How does a small protein grip a surface that is partly stiff sheet and partly loop? The site considered here, on a WSC-domain-containing protein from Lentinus tigrinus, has strands bearing tryptophan, tyrosine and leucine, flanked by loops rich in glycine, proline and cysteine. A partner has to cover these nonpolar groups while accommodating the polar backbone between them.

The target sequence is: MRFTPLTLIALALPVYVYSFDPPTLPFGWTTWYACVVDNPSRVIVDDVITQSSNNTPAACIEHCDAQLYLWAGVEYSNECHCGIGLQPLGPPPQAPVSECDLPCSGDPNLACGGSWRIQIYLCTGLPRCGA

The binder is a nanobody (VHH), and its starting sequence is: QVQLQESGGGLVQAGGSLRLSCAVSGIPVRELIVYWYRQAPGKQRELVAIITPMGYTQYADSAKGRFTISRDNTKNTVYLQMDNLKPEDTAVYYCNAELAEKEYWGQGTQVTVSS

Co-folded model of the target and the binder:
């Protein structure tokens, strides 16, 4: 009885590089920081956090805008953050865009931040934002 | 080409007031976050005040109650009203503007408060 040697072919998996689509933002809103280091004190002042299974940058912005917030952020796939300013005073610590690598809970083709990484949006359009 | 030009600095007695101006050209100032910074000799530059595109303001503790940041969109200019000035307010004051991740600096204006 001859044993036939089984050739083990090592499958070299391709290096998986996340390629997210650019989001379409509601009118008057702008990507202000592509990826920011967040912390337990929160970069967004008076941060109102909502967890949603339908989270996207557009859905989060609409949610924050409807409540008259001027800052919005998406974090950790399903977190929508709303607020009135940033803290500490001044520009927040920025991170490489590659660290905002979690797909949105509402659309896996879009990025929604990462672990302690938040994408930050600002209302800049008059008169719609905060009206 | 975006440019920032500060003016309104000078010599003032303690308890006096000054208004600094930051004239912006090349972009509507309402699209910017504008910061006022100051730097005294031998000290690190410190943030004083912030105004956002929608007009929200924030202040450092050293400025609260004495300084007011404001904006005139028709003149494309940001102001820092400084009241009840103290010798420790002596510094070069800089405006800094941010358009998303881009930033722009003015050259600064000297404020000197004599006792």

Numbering runs sequentially along each chain and follows no antibody scheme. Every structure and outcome here comes from prediction, and none from an experiment.

In the starting complex, the binder's CDR1 sets I33 against target W32, W71 and L122, Y35 against target G90 and P91, and R30 against target L126. In CDR2, P53 meets target L122 and T124, and M54 reaches target L70, C123, L126 and C129. Binder L47, I50 and Q58 gather around target L89, with Q58 also hydrogen-bonding to the backbone of target L86. From CDR3, E98 hydrogen-bonds to target Y33 and A100 rests on target W32. Each design is made from, and compared with, the best one so far, called the parent.

With M54L+A100S, computed binding goes down. In CDR2, leucine keeps the methionine's contacts with target L70 and C123 but loses L126 and C129. In CDR3, serine trades the alanine's contact with target W32 for a hydrogen bond to the backbone of target T31. Both positions give something up, so this design alone cannot apportion the loss. The starting sequence remains the parent.

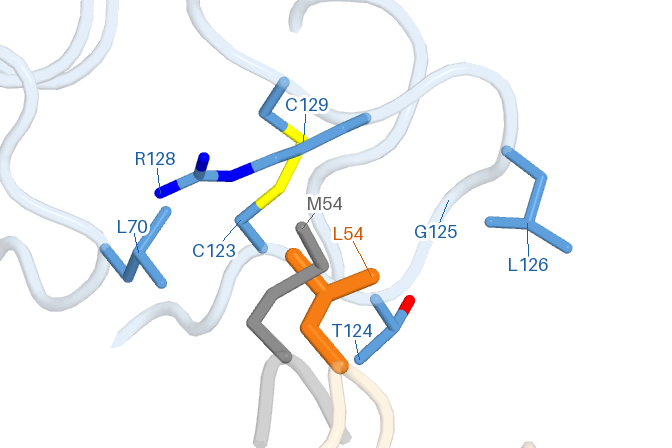
M54L beside target L70, C123, L126 and C129, with the old side chain in gray, the new one in orange and target residues in blue. Throughout, dashed lines are the polar contacts of just the one model drawn; the text counts only contacts that most of the models share.

M54L alone also sends computed binding down. Of the methionine's partners, leucine retains only target C123. The two side chains are similar in volume and both hydrophobic, but methionine is longer, unbranched and flexible. That reach probably lets it follow the target's loop in a way leucine cannot. The substitution is dropped.

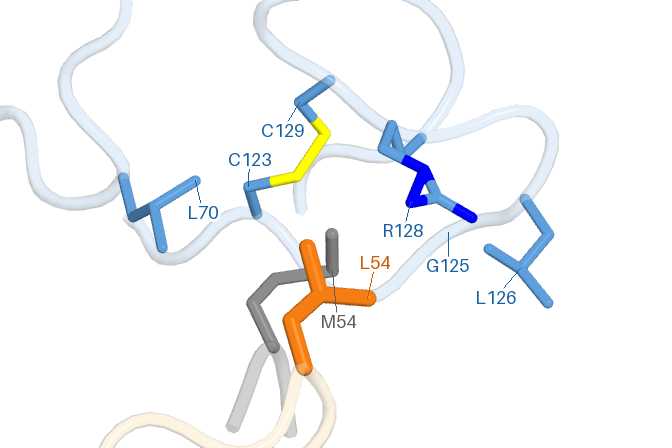
M54L with target L70, C123, L126 and C129 nearby.

For E31R+Y56V, computed binding falls. Binder position 31 in CDR1 only grazes target W32, whichever charge it carries, and position 56 in CDR2 swaps a faint contact with target I84 for one with L70. Elsewhere, binder Q58 loses its hydrogen bond to target L86, while binder E101 comes to rest on target Y33. The lost bond may matter, but the marginal contacts at the substituted positions explain little. The parent is unchanged.

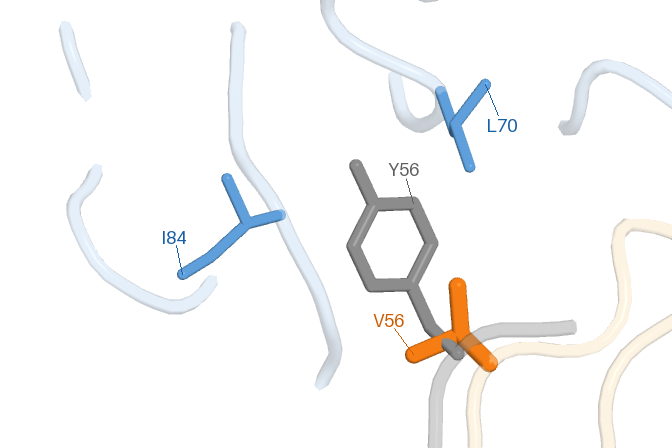
Y56V with target L70 and I84.

I33M lowers computed binding. The CDR1 isoleucine touches target W32, W71 and L122, whereas methionine holds the tryptophans and lets go of the leucine. Again binder Q58 loses its bond to target L86 and binder E101 gains target Y33. A compact, branched side chain seems to fill this hydrophobic cluster better than a long, flexible one, and I33 stays.

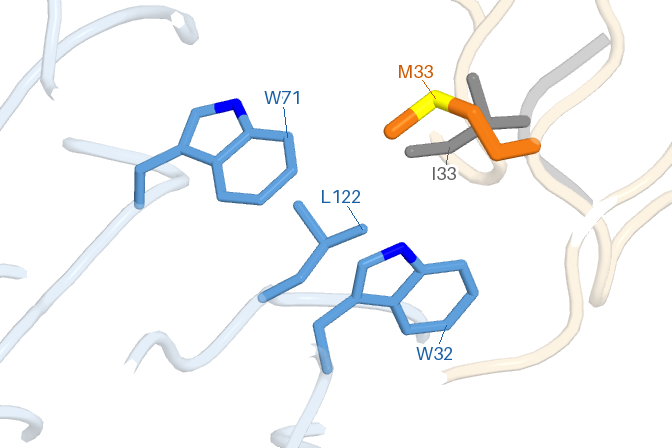
I33M among target W32, W71 and L122.

With E103Q, computed binding goes up. The CDR3 glutamate has no consistent partner on the target, and the glutamine just brushes target P91. Binder E101 settles against target Y33, but it also does so in designs that fare worse, so this is an incomplete explanation. Removing a charge near a nonpolar proline, or near the binder's own acidic E98 and E101, may ease the fit of the loop. This design becomes the parent.

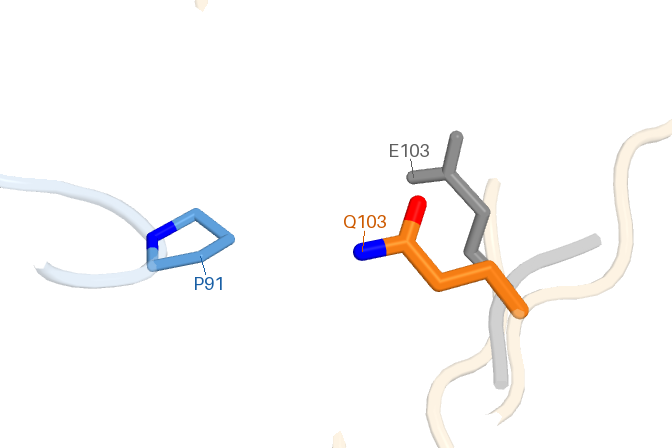
E103Q next to target P91.

Q58W+A100W takes computed binding sharply down. In the parent, Q58 in CDR2 lies against target L89 and A100 in CDR3 against target W32. With both tryptophans in place, the prediction cannot position the binder reliably, so there are no new contacts to read. Crowding is a reasonable guess, especially where an indole replaces a methyl group, but neither substitution is tested alone. Both are discarded.

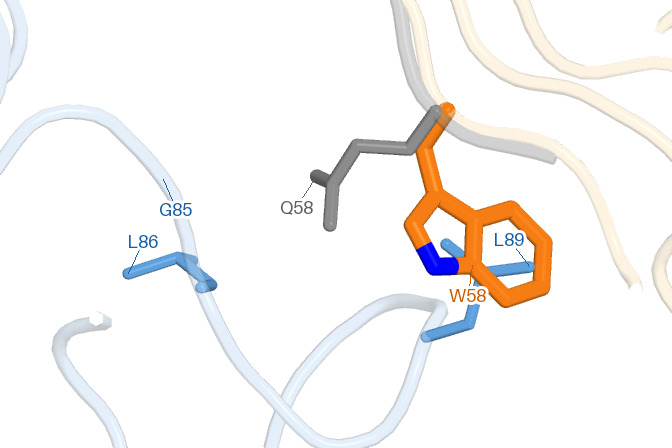
Q58W laid onto the parent's pose, with target G85, L86 and L89.

Under M54F+E98F+A100V, computed binding drops steeply. In this parent, binder M54 touches target L70 and C123, E98 hydrogen-bonds to target W32 and Y33, and A100 sits on target W32. The new design has no dependable bound arrangement. Phenylalanine cannot make the glutamate's hydrogen bonds, and the other substitutions add rigidity or bulk at existing contacts. Any of these could be responsible, and none is kept.

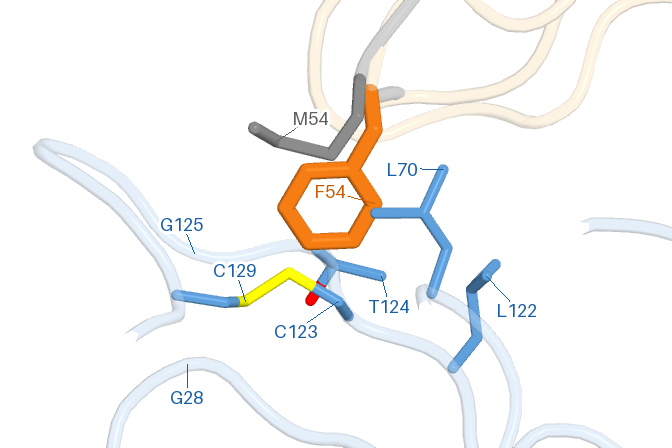
M54F laid onto the parent's pose, with target L70, L122, C123, T124 and C129.

Y35F+Y59I brings computed binding far down. The parent's Y35 in CDR1 covers target G90 and P91, while its Y59 in CDR2 only skims target L89. After the change, the placement of the binder is uncertain. Position 35 loses just a hydroxyl, which has no evident hydrogen bond to the target, and Y59 might help support the binder's own fold. The contacts do not settle the cause, and both tyrosines stay.

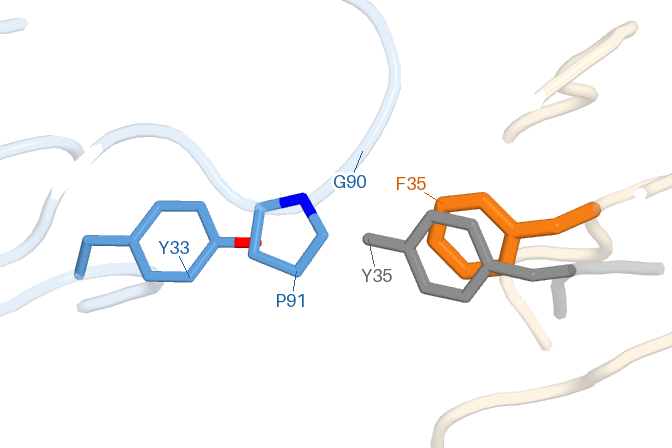
Y35F with target Y33, G90 and P91.

With I33V+E101R+Q103L, computed binding plunges. In the parent, binder I33 fills the cluster of target W32, W71 and L122. Binder E101 lies on target Y33 and hydrogen-bonds to the backbone of target A34, and Q103 lightly touches target P91. No trustworthy complex emerges for the new design. Valine may leave a gap in the cluster, and arginine could not accept a backbone hydrogen bond as glutamate can, but the effects are inseparable. The parent stands.

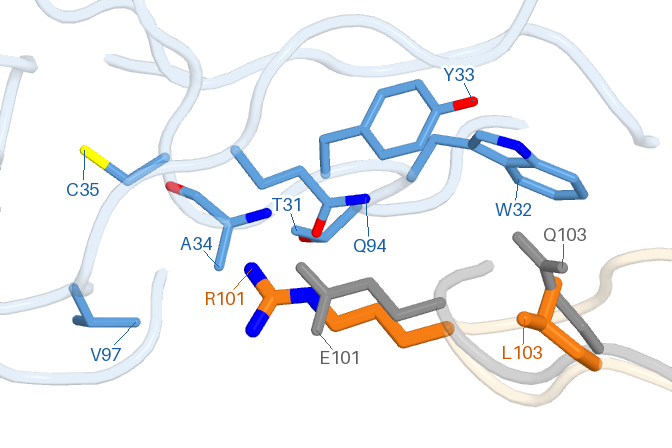
E101R and Q103L laid onto the parent's pose, with target residues including W32, Y33, A34 and Q94.

A100S leaves computed binding about level. This time the CDR3 serine keeps the contact with target W32 while adding the hydrogen bond to the backbone of target T31. A new hydrogen bond need not be a net gain, since both partners must give up water to form it, and that may be the balance here. The parent keeps its alanine.

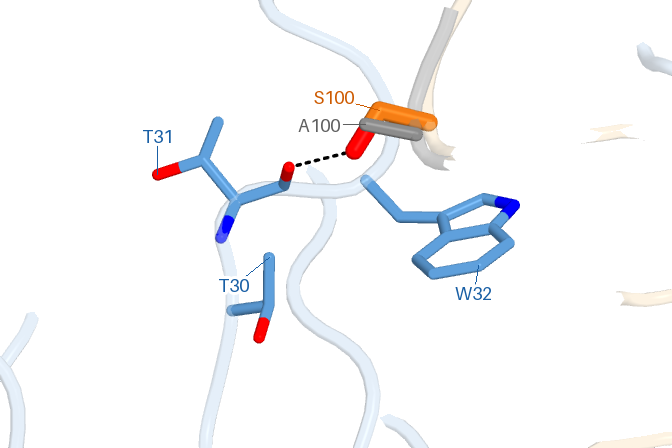
A100S beside target T30, T31 and W32.

For Y56E+Q58E, computed binding rises. In CDR2, the tyrosine's glancing contacts with target L70, I84 and G85 give way to a firmer one between glutamate and L70. Position 58 stays against target L89, and binder M54 gains target T124. Neither glutamate shows a salt bridge. Their methylene groups can lie on leucine with the carboxylates left in water, and CDR2 may seat itself better as a result, though the credit cannot be divided. Both substitutions pass into the new parent.

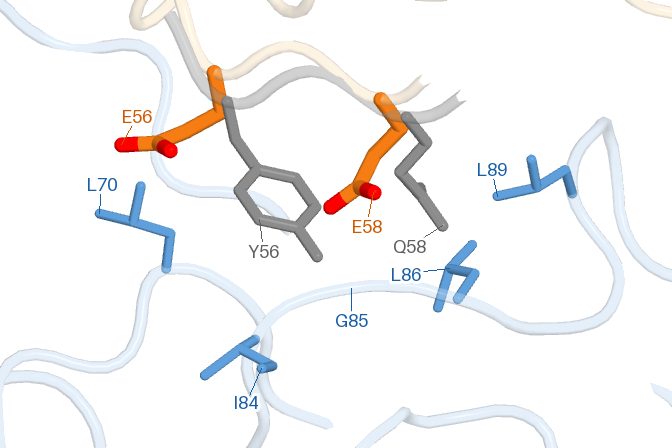
Y56E and Q58E with target L70, I84, G85, L86 and L89.

I33V+Y35T+E56L drives computed binding far down. In the parent, these binder positions meet the target's tryptophan and leucine cluster, its G90 and P91, and its L70, respectively. The prediction finds no convincing fit for the new design. Shrinking both CDR1 side chains plausibly removes too much contact surface, although the leucine in CDR2 cannot be cleared of blame. The design is set aside.

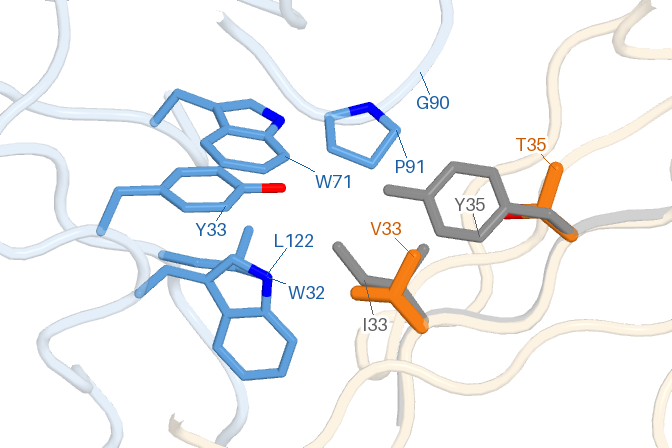
I33V and Y35T laid onto the parent's pose, with target W32, Y33, W71, G90, P91 and L122.

Y35W produces a large fall in computed binding. The CDR1 tyrosine lies against target G90 and P91, and with tryptophan the binder has no well-defined placement. Glycine and proline offer a good surface for an aromatic ring, yet aromatic character is evidently not enough. The larger indole may not fit the space available. Y35 is retained.

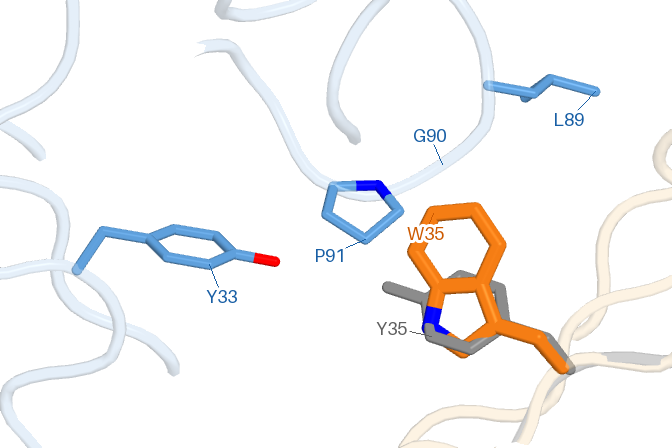
Y35W laid onto the parent's pose, with target Y33, L89, G90 and P91.

With A100F, computed binding again goes a long way down. The alanine's contact with target W32 might seem to invite ring stacking, but phenylalanine yields no credible complex. Serine is tolerated at this CDR3 position, whereas designs carrying valine, phenylalanine or tryptophan all fare badly. Only phenylalanine is tested alone, but the pattern suggests that the binder's backbone passes too close to the target for a large side chain. The parent is kept.

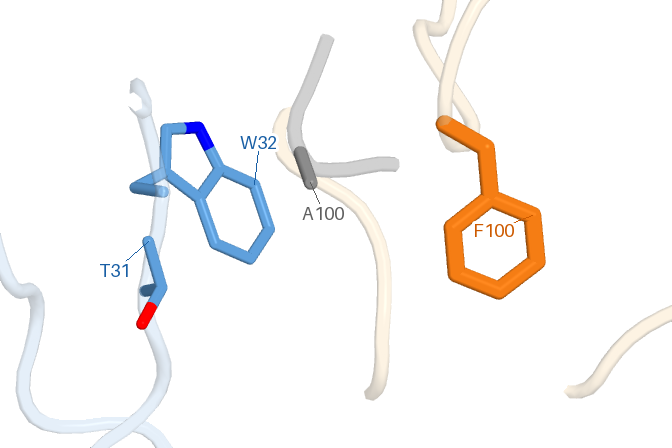
A100F laid onto the parent's pose, with target T31 and W32.

T52L+A100S+K102T moves computed binding up. In CDR2, T52 has no lasting contact with the target, while leucine reaches target W71. In CDR3, S100 hydrogen-bonds to the backbone of target T31 and stays on W32, and position 102 engages the target neither before nor after. Since A100S alone makes little difference in an earlier parent, extra hydrophobic cover for W71 is an attractive explanation, but no design separates it from the loss of the lysine's charge. All three substitutions are carried forward.

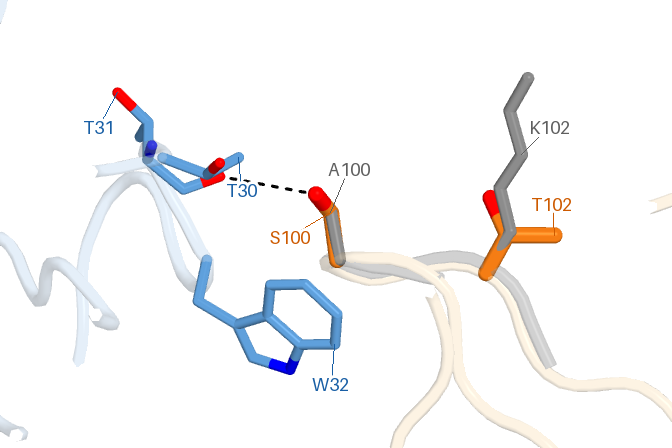
A100S and K102T with target T30, T31 and W32.

On Y35L, computed binding goes steeply down. The CDR1 tyrosine's contact with target G90 and P91 is replaced by no reliable arrangement at all. Leucine is hydrophobic but lacks the flat ring and its hydroxyl. Because designs with phenylalanine, threonine or tryptophan here also do poorly, the particular shape and chemistry of tyrosine appear to matter, although only leucine and tryptophan are tested singly. The parent keeps Y35.

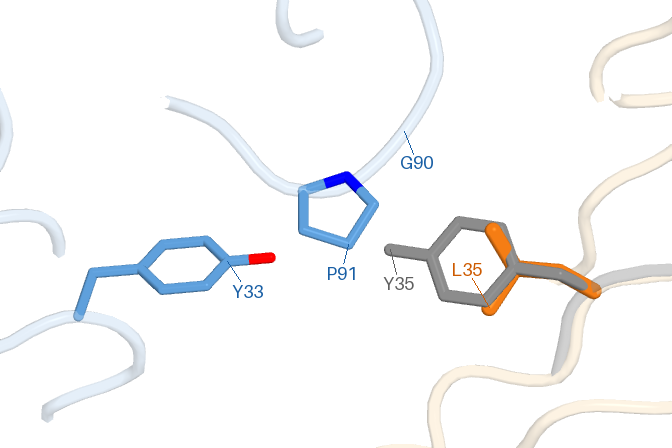
Y35L laid onto the parent's pose, with target Y33, G90 and P91.

The best design overall carries T52L+Y56E+Q58E+A100S+K102T+E103Q. Its computed binding is far above that of the start, and its interface is predicted with confidence.

Its sequence is: QVQLQESGGGLVQAGGSLRLSCAVSGIPVRELIVYWYRQAPGKQRELVAIILPMGETEYADSAKGRFTISRDNTKNTVYLQMDNLKPEDTAVYYCNAELSETQYWGQGTQVTVSS

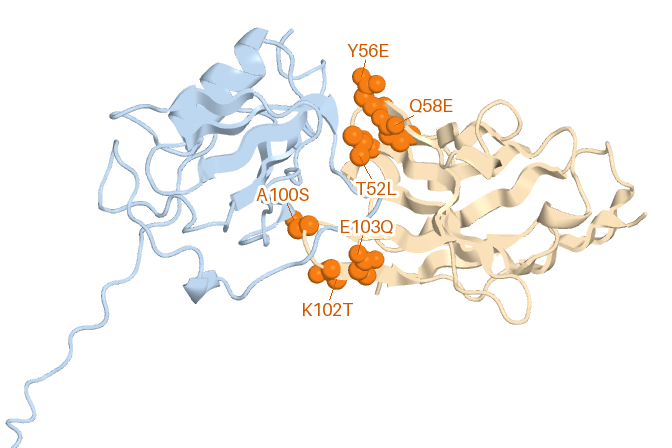
The whole final complex, with the target in pale blue, the binder in pale orange and the side chains that differ from the start as orange spheres.

For this target, the predictions favor a closely fitted hydrophobic core. It consists of the binder's branched I33 against target W32, W71 and L122, its Y35 over target G90 and P91, and its flexible M54, which in the best design follows the target loop from C123 to R128. Binder P53 covers target L122 and T124, L47 and I50 cover target L89, and a leucine at binder position 52 adds contact with target W71.

Around this core, the predictions favor polar groups in specific places. Binder E98 hydrogen-bonds to target W32 and Y33, and E101 to the backbone of target A34. Position 100 needs to be small, either alanine or serine. Neutral glutamine is preferred to glutamate at binder position 103, and glutamates at 56 and 58 are favored as a pair. The changes to avoid are bulk at binder position 100, replacement of Y35, and exchanges that look conservative, such as I33M and M54L, which keep the hydrophobic character but lose the modelled fit.